Student: The target is dynein light chain from Fornicata: MNDATFVTEEVSSIVKDTIEEILGNSPYQHAMVEEWSNTILEAVTKKLVAMNKPYKYMSTCVISQKVGAGLHVSNSCYWDSGSDGLAAVTWESKSMYCVITVFGLAI

The starting minibinder is: MKIKIRLQLVSDEELEKLEGEGPYYKLFFEIPARGSSIDDVLILIEKNPRLKGREVQIIQHFETNGVSVEIEINIKKDYVDIEITIRN

Tutor: Every structure and every effect on binding here comes from computation rather than experiment.

Student: What happens when the binder takes R54M, I58N and Q60N?

Tutor: Predicted affinity falls sharply. In the parent sequence, Arg54 forms a salt bridge with target Asp84, Ile58 nestles among target Met58, Cys77, Trp79 and Phe103, and Gln60 hydrogen-bonds to target Thr60, Asn75 and Thr101. The mutant cannot be placed reliably. Removing the charge, putting an amide in a hydrophobic patch and shortening a polar side chain could each contribute.

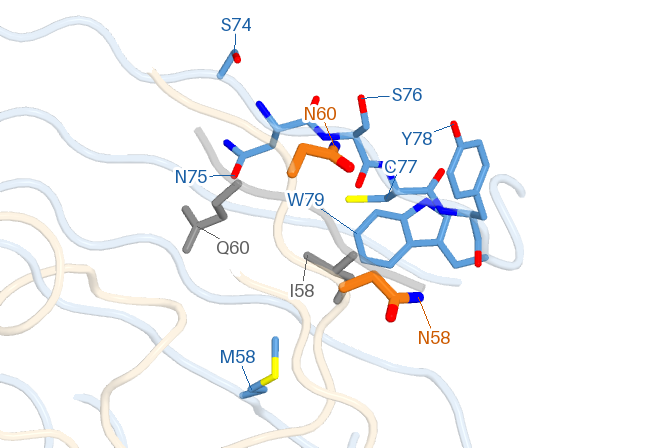
Q60N and I58N, laid onto the parent's pose near target Met58, Asn75, Cys77 and Trp79, with old side chains gray, new ones orange and target residues blue. Each close-up shows one of several predicted models, with close polar atoms joined by dashes; the discussion ignores those that don't recur across predictions.

Student: What about K26T with I45F?

Tutor: There is a large drop in predicted affinity. Binder Lys26 pairs with target Glu42, whereas threonine only grazes target Asn38. Binder position 45 moves from target Met58 to Leu105 as the pose shifts, and contacts made by binder residues 38 to 40 disappear. Either the lost charge or the bulkier ring might unsettle the arrangement.

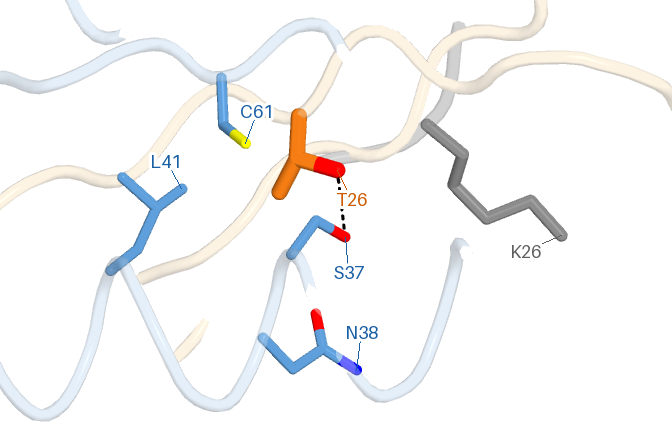
K26T near target Ser37, Asn38 and Leu41, with the old binder laid onto the new pose.

Student: And S37Q, I38H and F62N?

Tutor: Predicted affinity falls steeply, and no dependable pose emerges. In the parent sequence, Ser37 is peripheral, Ile38 rests on target His30, and Phe62 covers target Val62 and Val73. Asparagine is plausibly a poor partner for those nonpolar valines, though its effect is not isolated.

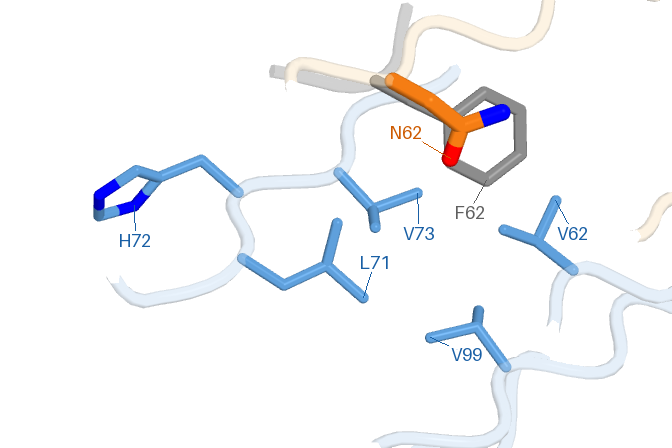
F62N, laid onto the parent's pose near target Val62, Leu71 and Val73.

Student: How does the mutant with F28A and L44V fare?

Tutor: Predicted affinity holds about level, so the parent sequence stays. Binder Ala28 gives up the ring's contact with target Glu34. Binder Val44, like leucine, touches target Leu41 and keeps the backbone hydrogen bond to target Ser59. Other contacts come and go, and the ring at 28 appears dispensable here.

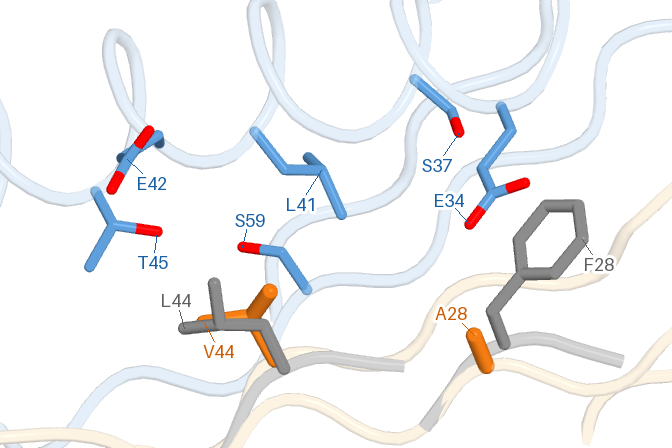
L44V and F28A, with target Glu34, Leu41 and Ser59.

Student: What do H61R, F62I and T64F do?

Tutor: They leave predicted affinity much the same and are not kept. Binder position 61 bonds to target Ser74 through its backbone, which arginine preserves. Binder Ile62 still reaches target Val62 and Val73, suggesting that an aromatic ring is unnecessary. Binder Phe64 trades threonine's hydrogen bond to target Gly70 for broader packing across target Val67, Gly70 and Leu71.

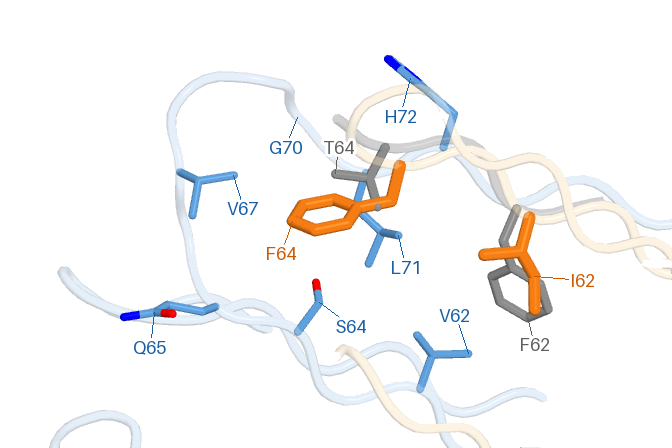
T64F and F62I, with target Val62, Val67, Gly70 and Leu71.

Student: Suppose the edits are R50V and N65S.

Tutor: Predicted affinity hardly moves, and the parent sequence stands. Both positions lie in binder loops. Residue 50 only skims target Ile107 before and after, while binder Ser65 gives up asparagine's contact with target Val67 and just brushes Ala69. Neither original side chain seems to contribute much.

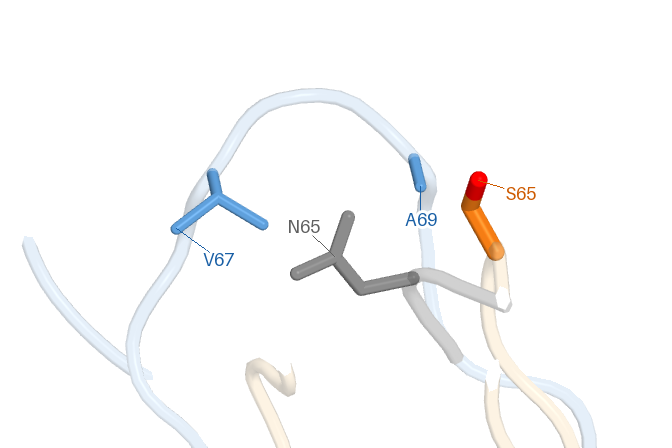
N65S, with target Val67 and Ala69.

Student: What about D40Y, V41I and F62T?

Tutor: Predicted affinity rises, and this mutant becomes the parent sequence. In the binder's third strand, Asp40 simply touched target Val33. Tyr40 retains that contact, lies against and hydrogen-bonds to target His30, and pairs its backbone with target Ile63. Binder Ile41 now sits firmly on target Val62, while Thr62 leaves that valine but holds target Val73. Fuller coverage by the third strand may explain the gain, although no edit is tested alone.

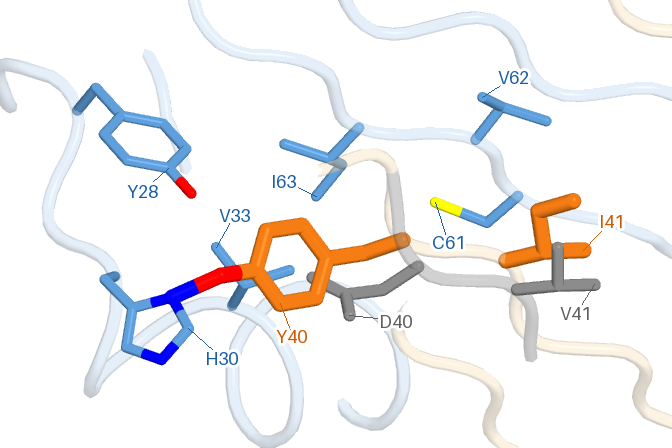
D40Y and V41I, with target His30, Val33, Val62 and Ile63.

Student: From that parent sequence, what follows from Y24D, Y40F and T64H?

Tutor: A steep fall in predicted affinity. The binder changes pose, with position 24 leaving target Thr45 for Tyr28 and His30. Binder Phe40 and His64 find no lasting partners, so their former contacts around target Val33 and Leu71 vanish. With so much movement, the contacts cannot identify the edit responsible.

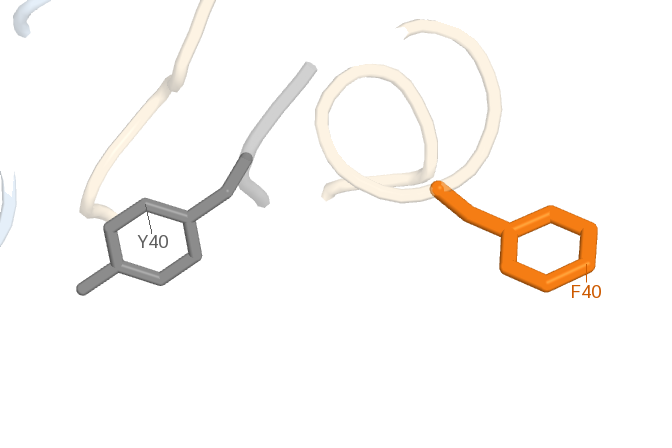
Y40F, with the old binder laid onto the new pose and no target residue near enough to draw.

Student: And L42F, L44V and R54P?

Tutor: Predicted affinity falls. Binder Leu42 and Leu44 lean on the target helix around Leu41 and make backbone bonds to target Cys61 and Ser59. Their replacements lose those bonds and make only glancing contact. Binder Pro54 meets target Asp80, while binder Arg50 takes over the salt bridge to target Asp84. Since L44V was tolerated earlier, the ring at 42 and the proline are likelier causes.

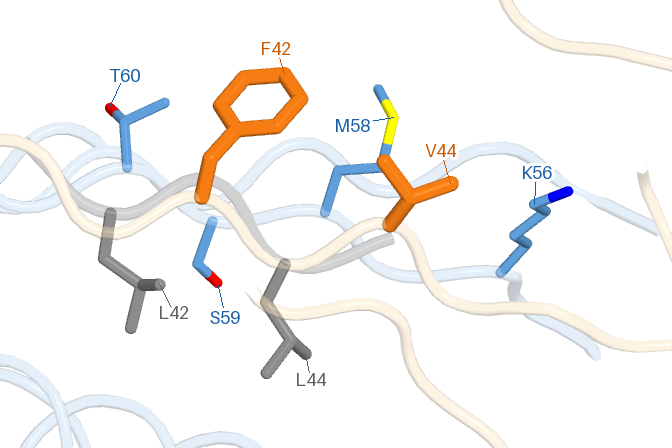
L42F and L44V near target Met58, Ser59 and Thr60, with the old binder laid onto the new pose.

Student: How do L42T, I58F and I73F compare?

Tutor: This mutant lowers predicted affinity. Binder Thr42 keeps its backbone pairing and hydrogen-bonds to target Ser37, but covers less of the helix than leucine. Binder Phe58 retains target Cys77 and Phe103 while losing Met58 and Trp79. Binder Phe73 adds target Thr60 to its contact with Met58, apparently too little to offset the packing lost elsewhere.

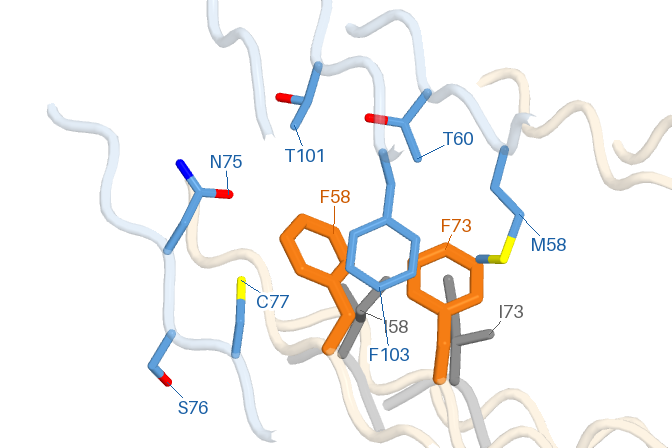
I58F and I73F, with target Met58, Thr60, Cys77 and Phe103.

Student: What happens with Y40F and E46P?

Tutor: Predicted affinity is essentially unchanged, and neither edit is carried forward from this mutant. Binder Phe40 loses the hydrogen bond to target His30 but still lies on His30 and Val33. The hydroxyl therefore looks optional, and Y40F alone is unlikely to explain the earlier steep fall. Binder Pro46 gives up hydrogen bonds to target Lys56 and Tyr57 and rests against Tyr57 and Met58, perhaps an even exchange.

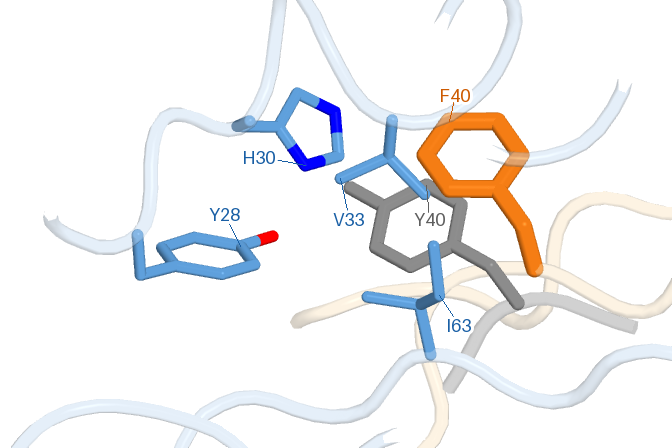
Y40F, with target Tyr28, His30, Val33 and Ile63.

Student: What about D39L and L42M?

Tutor: Predicted affinity goes up, and both edits enter the parent sequence. Binder Met42 keeps leucine's contacts with target Ser37, Asn38 and Leu41, along with the backbone bond to Cys61. Binder Leu39, like aspartate, only brushes the target around Ile63 and Ser64. Elsewhere, binder Glu46 gains a salt bridge with target Lys56, though other contacts fade. Flexible methionine may fit the helix more comfortably, but the contacts do not clearly explain the rise.

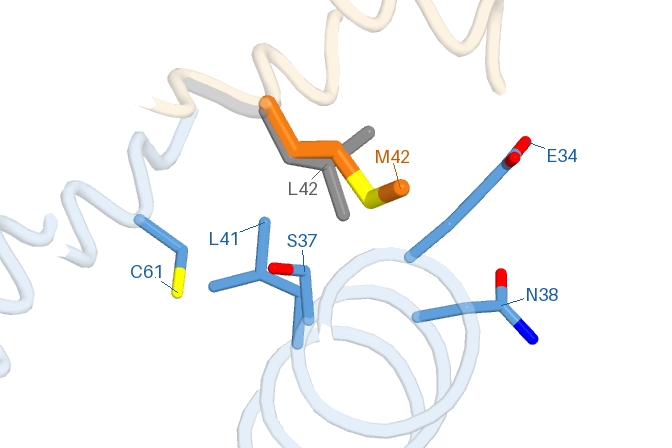
L42M, with target Ser37, Asn38, Leu41 and Cys61.

Student: How does the mutant with I43R, E46Y and I58V do?

Tutor: Its predicted affinity is far lower. The pose shifts, and binder position 43 leaves target Thr60 for Thr45 and a backbone bond with Ser59. Binder Tyr46 has no stable contact to replace glutamate's salt bridge, and the shorter Val58 no longer reaches target Trp79.

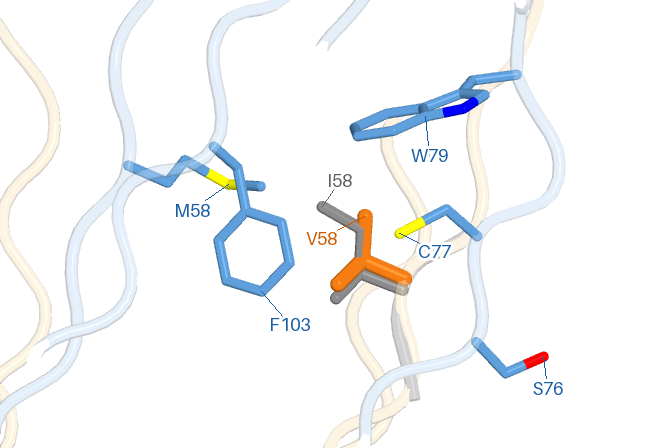
I58V, with target Met58, Cys77, Trp79 and Phe103.

Student: And just I43R and I58V?

Tutor: Predicted affinity again falls sharply, so the loss does not require E46Y. In another shifted pose, binder Arg43 loses isoleucine's hold on target Thr60, and binder Val58 loses target Met58 and Trp79. A long, charged side chain may sit poorly against this sheet, valine may underfill the hydrophobic patch, or both.

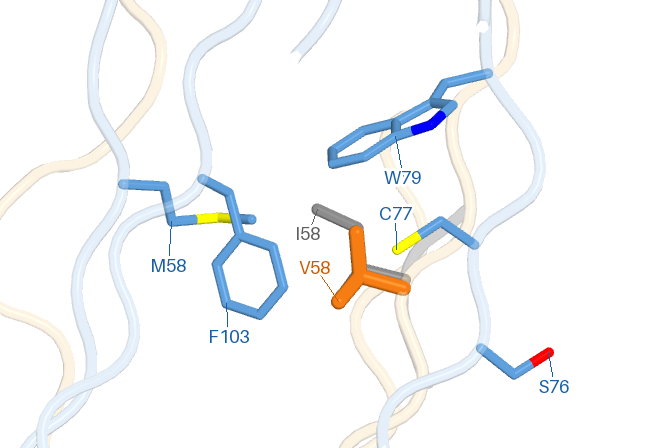
I58V, with target Met58, Ser76, Cys77, Trp79 and Phe103.

Student: What do L39M, P49A and R50I bring?

Tutor: No appreciable change in predicted affinity, so the parent sequence remains. Binder position 39 stays in light contact, and Ala49 loses proline's faint touch on target Lys56 and Ile107. Binder Ile50 contacts those same residues without placing arginine's positive charge beside the lysine. Any benefit may be cancelled by the loss of binder Glu46's salt bridge.

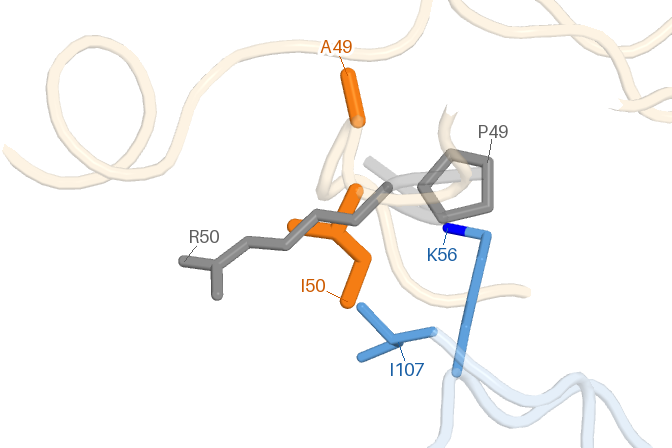
R50I and P49A, with target Lys56 and Ile107.

Student: What about E46P with P49L?

Tutor: Predicted affinity rises, and both edits are kept. Binder Pro46 forfeits the salt bridge to target Lys56 but lies against Tyr57 and Met58. In the following loop, Leu49 reaches target Leu105, where proline had only skimmed Lys56 and Ile107. Binder Asp12 now pairs with target Lys56. E46P brought no gain alongside Y40F, which points toward the new leucine contact, although the parent sequence differs and the edits may cooperate.

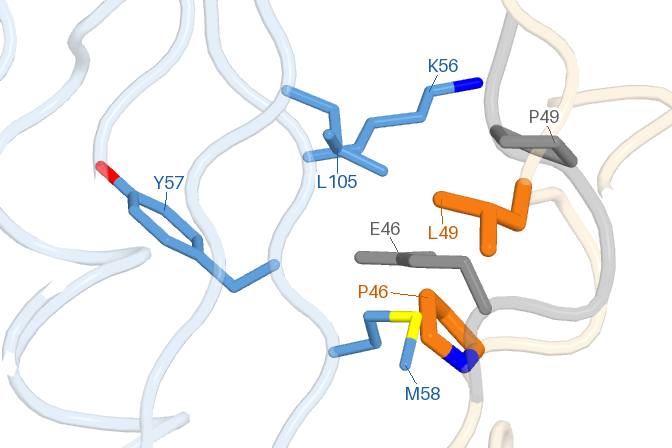
E46P and P49L, with target Lys56, Tyr57, Met58 and Leu105.

Student: Which sequence ranks highest overall?

Tutor: That mutant, whose predicted affinity is far above the start's. It carries D39L, D40Y, V41I, L42M, E46P, P49L and F62T: MKIKIRLQLVSDEELEKLEGEGPYYKLFFEIPARGSSILYIMILIPKNLRLKGREVQIIQHTETNGVSVEIEINIKKDYVDIEITIRN

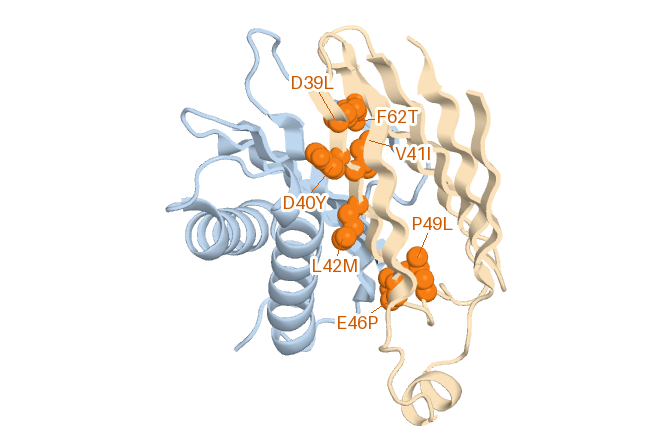
The whole final complex, with the target pale blue, the binder pale orange and side chains that differ from the start as orange spheres.

Student: So what does this target want from a binder?

Tutor: The predictions favor backbone pairing along two target strands. Binder residues 40, 42 and 44 pair with target Ile63, Cys61 and Ser59, while binder residues 57, 59, 61 and 63 run along target Tyr78 to His72.

On that framework, they favor an aromatic ring at binder position 40 against target His30 and Val33, isoleucine at 41 on target Val62, and methionine or leucine at 42 with an aliphatic residue at 44 against the helix. Proline at 46 together with leucine at 49 suits the target surface around Tyr57, Met58 and Leu105. The best design also retains Ile43 on target Thr60, Ile58 in the hydrophobic patch, the hydrogen bonds of Gln60, and Lys26 and Arg54 opposite target Glu42 and Asp84. Binder positions 28, 50, 61 and 65 appear more forgiving, and 62 accepts phenylalanine, isoleucine or threonine.

Because the edits come in groups, the warnings are inferences. The predictions disfavor mutants that replace binder Ile58 with something polar, smaller or bulkier, put arginine at 43 or asparagine at 62, or place phenylalanine or threonine at 42. They likewise disfavor combinations that shift the binder away from its pose along those strands.